The target is a glutaredoxin domain-containing protein.

Target sequence: MKKVSIYSTPWCVYCKMAKKFFEANKINFEEHDVASDAKSRDEMIKKTGQMGVPVIDVGGKIVIGFDQLKLKELLGLK

Starting antibody Fv, with the heavy chain (HC) and light chain (LC) each numbered sequentially: VH: QVQLQQSAAELARPGASVKMSCKASGYSLTDLVIHWIKQRPGQGLEWIGYIYLESGLTEYNQKFRDKTTLTADKSSSTAYMQLSSLTSEDSAVYYCARPAGYSDVLAYWGQGTLVTVSA VL: QAVVTQESALTTSPGETVTLTCRSSTGAVALLGNANWVQEKPDHLFTGLIGGTSNRMPGVPARFSGSLIGDKAALTITGAQTEDEAIYFCALGYGKDRVFGGGTKLTVL

Predicted complex (target, then binder):
């Protein structure tokens, strides 16, 4: 089972949509609030070179933004 | 070109309701989110809320929850905002705005709909 | 409620570098994780410039840049032009809400 993590902020609309997508497809995920957790924020910036959310990590593969096509591919969904 | 075309100005009496529209055209019409913003004369901008057209999911600034209703027609890429129980404080220009791509940046704005509430 | 504070007005000249700032009453902007900059030109013409604190929107000239400076967000115009005369709004996110600053009127003389 691939590990899924999402870097998010409370206001982020597409972060909310990504989490709903994971829930609808029964994908477990960890959430990192980059507004309140400086360590997670620095980690996201180090991984992506930018500060925008969502950033989604699927088993080490980084998806910037709520790119559903790429997420379905990485998660093996139809 | 990405465009947001808003409906015409409204003149209304206190206690009435008005419903305005915001039609998106151009690229990036899937997963569209439309935000609504209020600007009163001589005052700044106030965020009202958004609607995600695909599902109809909404989020409101609490200040506007009892004043506004956001709806959408996904097939026409059109969002609607209804203002109810109008008072003079509702007189303003109302904008719709949308992100570029999947960021939460209000990159593209409509031209605004002027609402005038007078006795 | 949180207050977002911007300079009310700034004056610059063509070719000069000018920096507009955006402060949160609740503390450092970095803790909010997101700042947006929007330009208003005459006749209510609004365009988004910067999101995610530093990401420039499509079609926005490279002279516009966003950053964090100390506890504030900043919009820097490097080599200001006469057409940059406008009102600039900052917006910050607080939970599910978005709060705009009062706007900075930039005059280019």
């Amino acid at each position: 089972m691939k590990k899924v993590s999402i870097y998010s902020t409370p206001w982020c609309v597409y972060c909310k949509m990504a989490k709903k997508f994971f829930e609808a497809n029964k994908i477990n995920f960890e959430e990192h609030d980059v507004a309140s957790d400086a360590k997670s924020r620095d980690e996201m910036i180090k991984k992506t070179g930018q500060m925008g959310v969502p950033v989604i990590d699927v088993g080490g593969k980084i998806v910037i933004g709520f790119d559903q096509l790429k997420l379905k591919e990485l998660l093996g969904l139809k | 070109q990405v465009q947001l075309q808003q409906s015409a100005a409204e003149l209304a009496r206190p206690g009435a309701s008005v419903k305005m529209s915001c039609k998106a055209s151009g690229y990036s019409l899937t997963d569209l989110v439309i935000h609504w913003i209020k600007q009163r004369p001589g005052q700044g901008l106030e965020w009202i809320g958004y609607i995600y057209l695909e599902s109809g999911l909404t989020e409101y600034n609490q200040k506007f929850r009892d004043k506004t209703t956001l709806t959408a027609d996904k097939s026409s890429s059109t969002a609607y905002m209804q203002l109810s129980s109008l008072t003079s404080e509702d007189s303003a220009v109302y904008y719709c705005a949308r992100p570029a791509g999947y960021s939460d940046v209000l990159a593209y704005w409509g031209q605004g709909t002027l609402v005038t509430v007078s006795a | 409620q949180a207050v977002v504070t911007q300079e009310s007005a700034l004056t610059t000249s063509p070719g000069e570098t000018v920096t507009l700032t955006c402060r949160s009453s609740t503390g450092a902007v970095a803790l909010l994780g997101n700042a947006n900059w929007v330009q208003e030109k005459p006749d209510h013409l609004f365009t988004g410039l910067i999101g995610g604190t530093s990401n420039r929107m499509p079609g926005v000239p490279a002279r516009f840049s966003g950053s964090l400076i100390g506890d504030k967000a900043a919009l820097t115009i490097t080599g200001a032009q006469t057409e940059d005369e406008a009102i600039y709004f900052c917006a910050l996110g607080y939970g599910k809400d978005r709060v705009f600053g009062g706007g900075t009127k930039l005059t280019v003389l």

Every structure and every effect on binding described here was computed rather than measured.

## Variant 1: HC E59P

HC Glu59, in CDR-H2, formed a salt bridge with target Lys16. With proline there, predicted affinity was lower than for the starting design, which remained the incumbent. The variant could not be placed reliably on the target. Proline cannot pair with a lysine and also restricts the backbone, so either effect may have contributed.

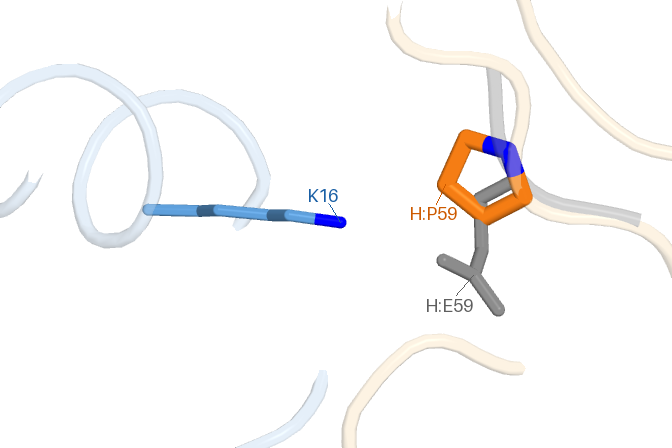
HC E59P near target Lys16, overlaid on the incumbent's pose, with the old side chain gray, the new one orange and target residues blue. Each close-up shows one of several predicted models, with close polar atoms joined by dashes; the text counts only contacts that most of the models share.

## Variant 2: HC G101E, Y102N, D104Q and LC L32G

In CDR-H3, HC Gly101 grazed target Tyr14, while HC Tyr102 lay against target Tyr14, Gly65 and Phe66. HC Asp104 contacted target Trp11, Cys12 and Val13, hydrogen-bonding to the Val13 backbone. LC Leu32, in CDR-L1, brushed target Thr9 and Ala35.

The combination scored below the incumbent and gave no dependable binding mode. Losing the ring or the aspartate may have mattered, but the mutations could not be judged separately.

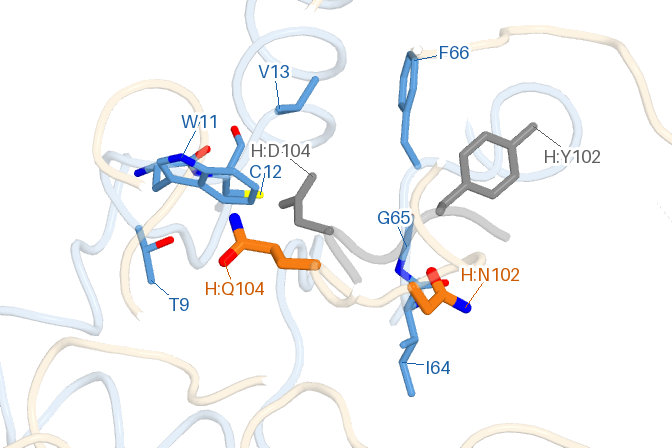
HC Y102N and D104Q on the incumbent's pose, with target Trp11, Cys12, Val13, Gly65 and Phe66.

## Variant 3: LC K96F

LC Lys96, in CDR-L3, made only glancing contact with target Pro10 and Trp11. Phenylalanine was computed to be unfavorable. An aromatic ring might have suited those neighbors, but the modelled complex was uncertain, and the lysine's sparse contacts did not explain the loss.

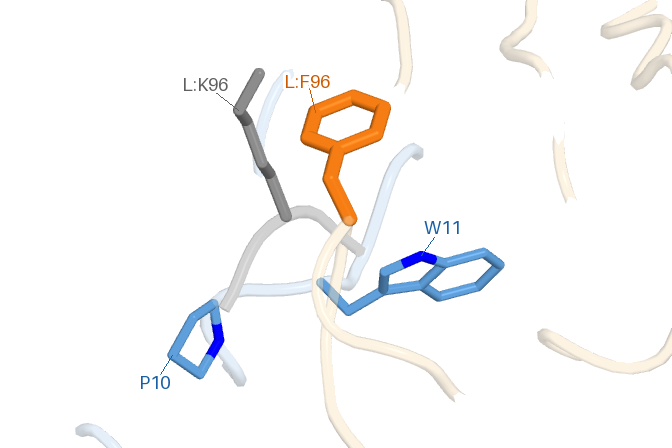
LC K96F on the incumbent's pose, beside target Pro10 and Trp11.

## Variant 4: HC D31R, D104Q and LC A30T, G33D

HC Asp31, in CDR-H1, hydrogen-bonded to target Gln68 and, through its backbone, to target Tyr14. HC Asp104 sat against target Trp11 through Val13, bonding to the Val13 backbone. In CDR-L1, LC Ala30 and Gly33 just reached target Arg41 and Met51, respectively.

This variant was expected to be a weaker binder, and its orientation was unresolved. Removing both hydrogen-bonding aspartates was a plausible, though untested, cause.

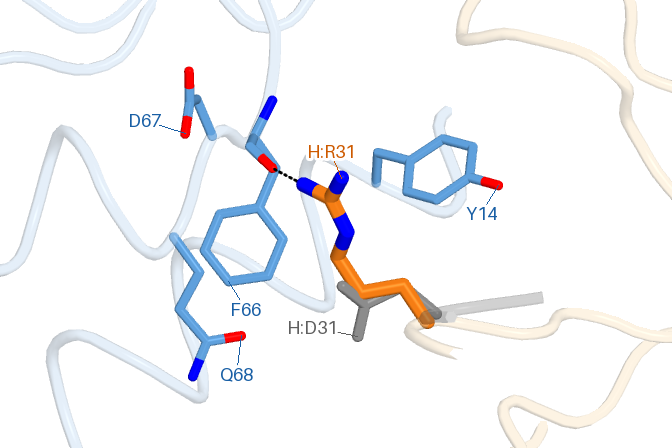
HC D31R with target Tyr14, Phe66, Asp67 and Gln68.

## Variant 5: LC G93I

LC Gly93, in CDR-L3, lay at the edge of target Trp11. Isoleucine was predicted to be damaging, and the starting design stayed. No trustworthy complex emerged, but a branched side chain may have crowded the tryptophan or disturbed a loop shape that needed glycine.

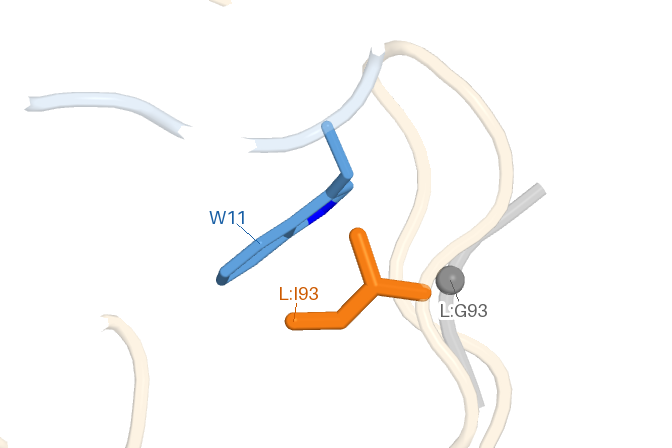
LC G93I on the incumbent's pose, next to target Trp11.

## Variant 6: HC L57T

HC Leu57, in CDR-H2, rested on the target helix bearing Lys16, Met17 and Lys20. Predicted affinity was higher with threonine, and this variant became the incumbent.

HC Thr57 retained only the Met17 contact, while LC Asn55 and Leu68 newly met target Gln50 and Met51, respectively. A smaller, more polar residue may have suited the lysine-flanked surface and let the light chain settle closer.

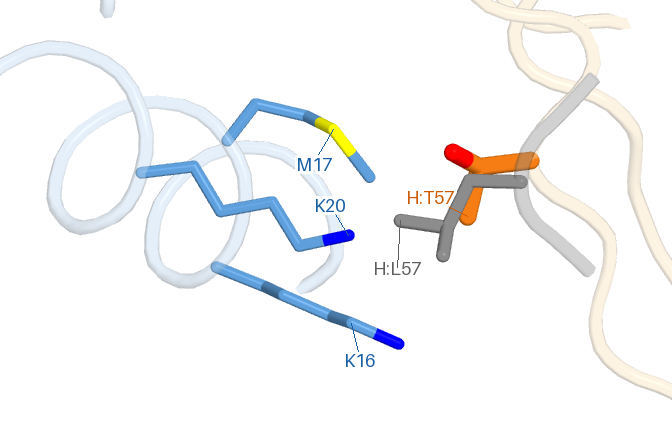
HC L57T against target Lys16, Met17 and Lys20.

## Variant 7: LC G93V

LC Gly93, still skimming target Trp11, was changed to valine. The variant scored far below the incumbent, with no well-defined placement. Valine and isoleucine both branch at the beta carbon, so the two results suggested little tolerance for bulk near this backbone.

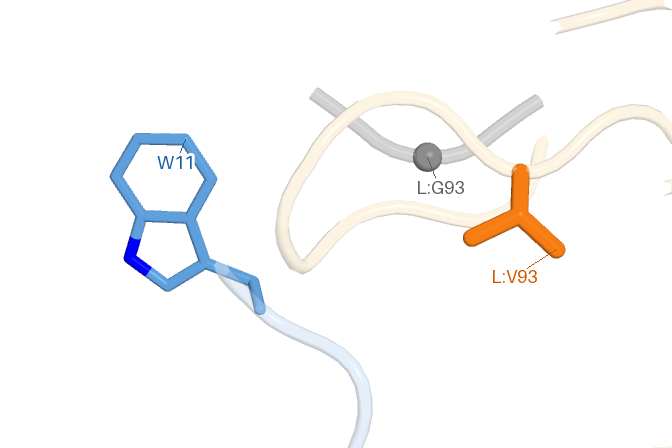
LC G93V beside target Trp11.

## Variant 8: LC T53V

LC Thr53, in CDR-L2, leaned on target Met51. Valine, which replaces its hydroxyl with a methyl, was computed to be unfavorable and was not kept.

The Met51 contact survived, but HC Thr57 lost touch with target Met17. The hydroxyl may have helped position the loop, although the local contacts offered no clear explanation.

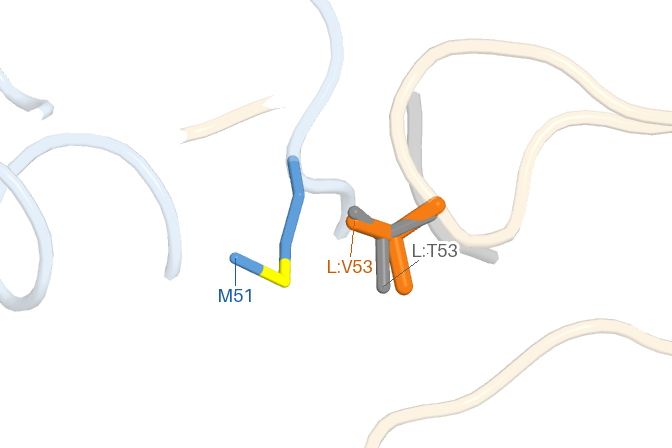
LC T53V against target Met51.

## Variant 9: HC Y50M

HC Tyr50, in CDR-H2, pressed against target Val13. Methionine left predicted affinity much lower and the binding geometry in doubt. A rigid ring probably gave the valine a surface that a flexible chain could not reproduce.

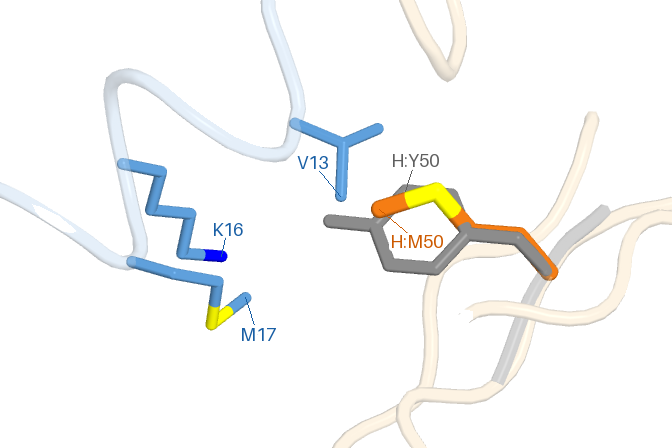
HC Y50M on the incumbent's pose, with target Val13, Lys16 and Met17.

## Variant 10: HC P99E, G101Q, Y102A and LC L32I

HC Pro99 rested on target Tyr14, which HC Gly101 only grazed. HC Tyr102 covered target Tyr14, Gly65, Phe66 and Asp67, and LC Leu32 made a backbone hydrogen bond to target Trp11. Together the mutations were predicted to be advantageous, and all were carried forward.

HC Glu99 contacted target Val13 and Tyr14 and hydrogen-bonded to the Val13 backbone, a bond HC Asp104 lost. HC Gln101 lay against target Tyr14 and Phe66, bonding to the Phe66 backbone. HC Ala102 sat loosely near target Val53 and its neighbors. LC Ile32 had no persistent contact, and LC Asn55 and Leu68 lost their packing. Glutamine seemed to take over part of the tyrosine's role while adding a hydrogen bond, but no single mutation could be credited.

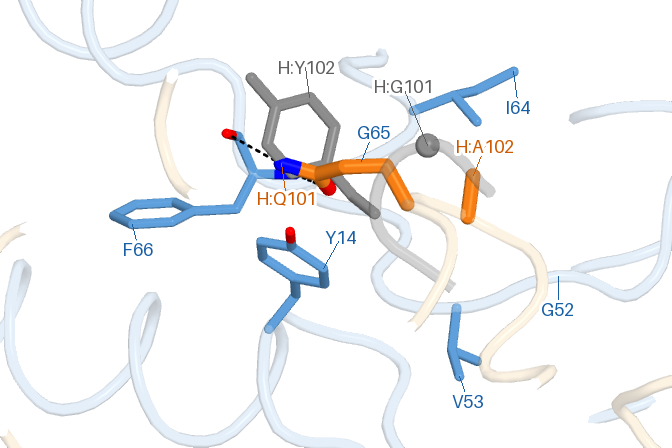
HC Y102A and G101Q, with the old binder overlaid on the new pose, near target Tyr14, Val53, Gly65 and Phe66.

## Variant 11: LC S54V

LC Ser54, in CDR-L2, scarcely reached target Met51. The valine variant was expected to be a much stronger binder and took over as incumbent.

LC Val54 packed against Met51, and LC Ile32 now engaged target Val34, Arg41 and Met51, although HC Glu99 lost its bond to the target Val13 backbone. A nonpolar partner for the methionine probably stabilized a small hydrophobic cluster shared by the two light-chain loops.

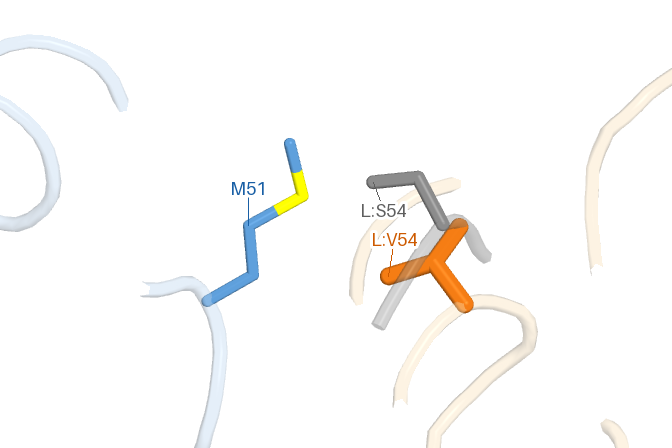
LC S54V against target Met51.

## Variant 12: HC D31R, E99P and LC I32G, N55I

HC Asp31 hydrogen-bonded to target Tyr14 and Gln68, and HC Glu99 lay on target Val13 and Tyr14. LC Ile32 nestled among target Val34, Arg41 and Met51, while LC Asn55 brushed target Met51 and Gly52.

The set was predicted to be severely damaging and yielded no credible complex. Glycine could not have supplied the isoleucine's packing, though the heavy-chain charge changes may have hurt too.

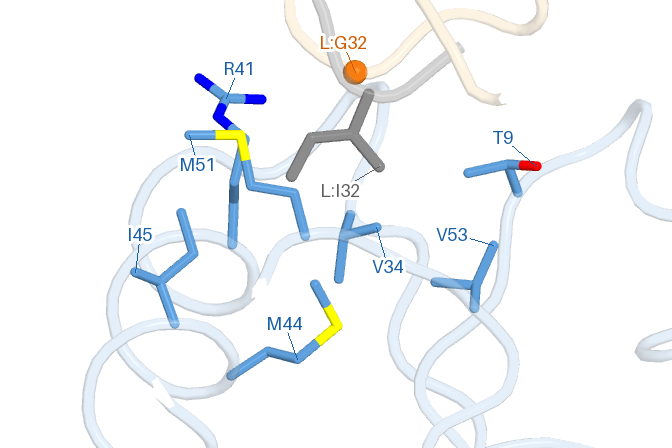
LC I32G on the incumbent's pose, with target Val34, Arg41, Met44 and Met51.

## Variant 13: HC Y52F, E59T and LC I32M, G93S

HC Tyr52, in CDR-H2, contacted target Met17 and hydrogen-bonded to target Gln68, and HC Glu59 paired with target Lys16. LC Ile32 touched target Val34, Arg41 and Met51, and the LC Gly93 backbone bonded to target Trp11.

Predicted affinity fell sharply, and the docking was ambiguous. Removing both the tyrosine hydroxyl and the salt bridge could account for that, but the light-chain mutations could not be excluded.

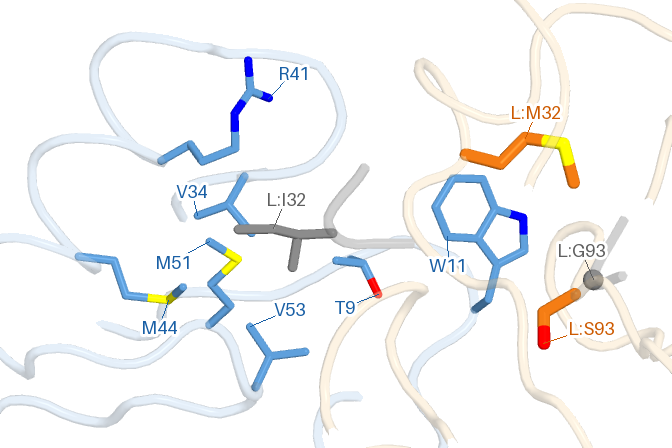
LC I32M and G93S on the incumbent's pose, with target Trp11, Val34, Arg41 and Met51.

## Variant 14: HC D31E, Y52F and LC N34H, N55R

HC Asp31 and Tyr52 both hydrogen-bonded to target Gln68, and also engaged target Tyr14 and Met17, respectively. LC Asn34, in CDR-L1, rested on target Trp11, and LC Asn55 skirted target Met51 and Gly52. The variant scored far below the incumbent.

HC Glu31 kept the backbone bond to Tyr14 and touched Met17, while HC Phe52 contacted target Val13 and Met17. Neither bonded to Gln68. LC His34 stayed on Trp11, and LC Arg55 hydrogen-bonded to target Gln50. Elsewhere, HC Val33 lost its backbone bond to Tyr14, and HC Thr57 and Gln101 lost their packing on target Met17 and Phe66. The new contacts apparently could not offset a loosened heavy chain.

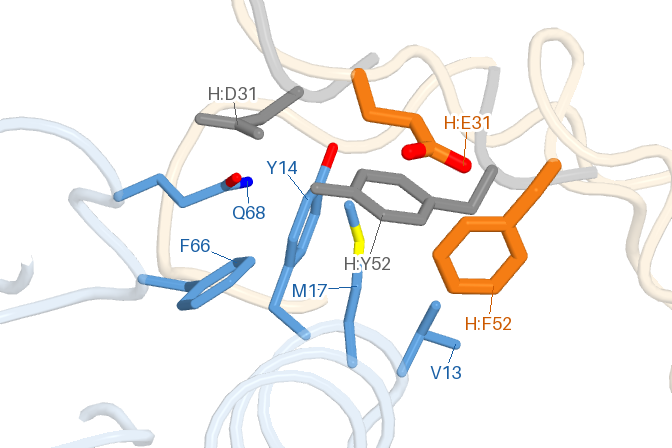
HC D31E and Y52F with target Val13, Tyr14, Met17 and Gln68.

## Variant 15: HC T57A, A102S and LC I32L, G33K

HC Thr57 now contacted target Met17 and Lys20, and HC Ala102 shared a backbone-to-backbone hydrogen bond with target Val53. LC Ile32 lay against target Val34, Arg41 and Met51, and LC Gly33 grazed target Trp11. These mutations were computed to be strongly unfavorable.

The antibody shifted on the target. HC Ser102 kept the Val53 bond, but HC Ala57 disengaged. LC Leu32 only brushed target Pro10 and Trp11, while LC Lys33 met target Pro10 and Ser36. HC Glu99 and Asp104 gained contacts around target Thr9, Cys12 and Val13. However, the links from HC Asp31, HC Gln101 and LC Val54 to target Gln68, Phe66 and Met51 gave way. Breaking up the Met51 cluster was probably part of the cost.

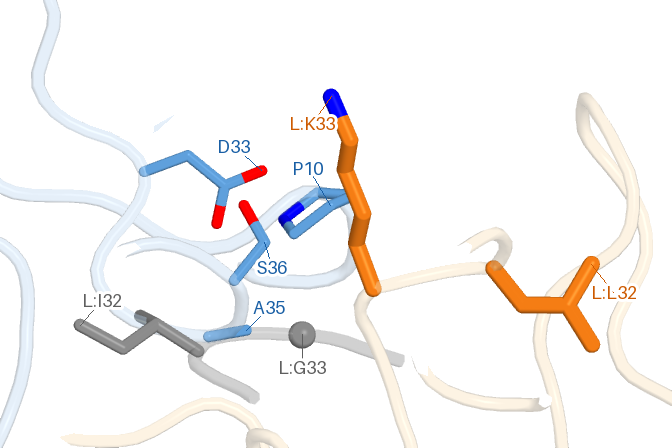
LC I32L and G33K, with the old binder overlaid on the new pose, near target Pro10, Asp33, Ala35 and Ser36.

## Variant 16: HC L32K, V33Q, A100K and LC I32T

HC Leu32 and Ala100 lightly touched target Tyr14. HC Val33, in CDR-H1, packed against target Val13 and Tyr14, with a backbone bond to the latter. LC Ile32 still met target Val34, Arg41 and Met51.

A much weaker binder was expected, and no convincing arrangement was found. Placing polar or charged groups at these largely nonpolar contacts was the likely problem.

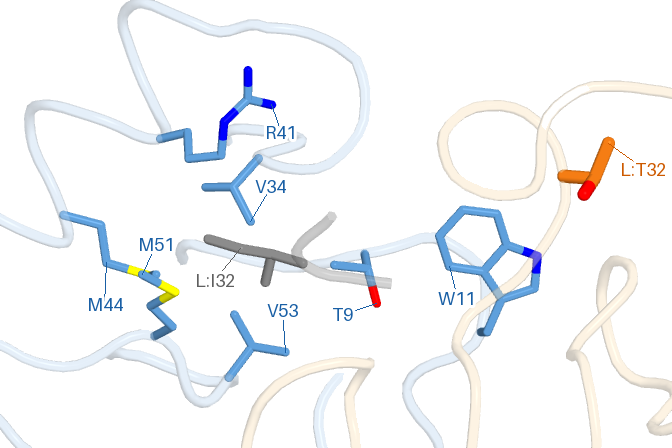
LC I32T on the incumbent's pose, with target Val34, Arg41, Met44 and Met51.

## What the predictions favored

The best design was variant 11, carrying HC L57T, P99E, G101Q and Y102A with LC L32I and S54V. Its predicted affinity was far higher than the starting design's, and its interface was modelled with confidence.

Final sequence: VH: QVQLQQSAAELARPGASVKMSCKASGYSLTDLVIHWIKQRPGQGLEWIGYIYLESGTTEYNQKFRDKTTLTADKSSSTAYMQLSSLTSEDSAVYYCAREAQASDVLAYWGQGTLVTVSA VL: QAVVTQESALTTSPGETVTLTCRSSTGAVALIGNANWVQEKPDHLFTGLIGGTVNRMPGVPARFSGSLIGDKAALTITGAQTEDEAIYFCALGYGKDRVFGGGTKLTVL

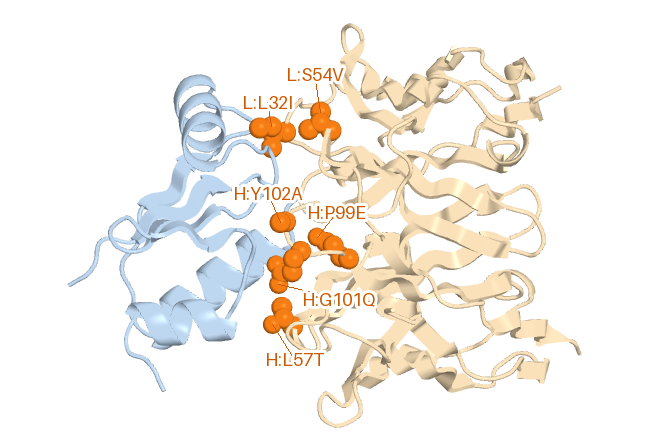
The final complex, with the target pale blue, the binder pale orange and side chains that differ from the start as orange spheres.

The predictions favored nonpolar cover for target Val13 and Tyr14, supplied by HC Val33 and the HC Tyr50 ring, with HC Glu99 alongside. Around target Met51 they favored branched aliphatic side chains, LC Val54 and Ile32. Target Trp11 was cradled by LC Ala30 and Asn34 and hydrogen-bonded by LC Gly93 and Arg98.

Polar partners completed the modelled interface: HC Glu59 for target Lys16, and HC Asp31 and Tyr52 for target Gln68. HC Gln101 and Ala102 bonded to the target backbone at Phe66 and Val53, and threonine was preferred over leucine at HC 57.

Single mutations argued against branched residues at LC 93, methionine at HC 50, proline at HC 59, phenylalanine at LC 96 and valine at LC 53. Replacing LC Ile32 or removing the bonds to target Gln68 also looked best avoided, although that evidence came only from combined mutations.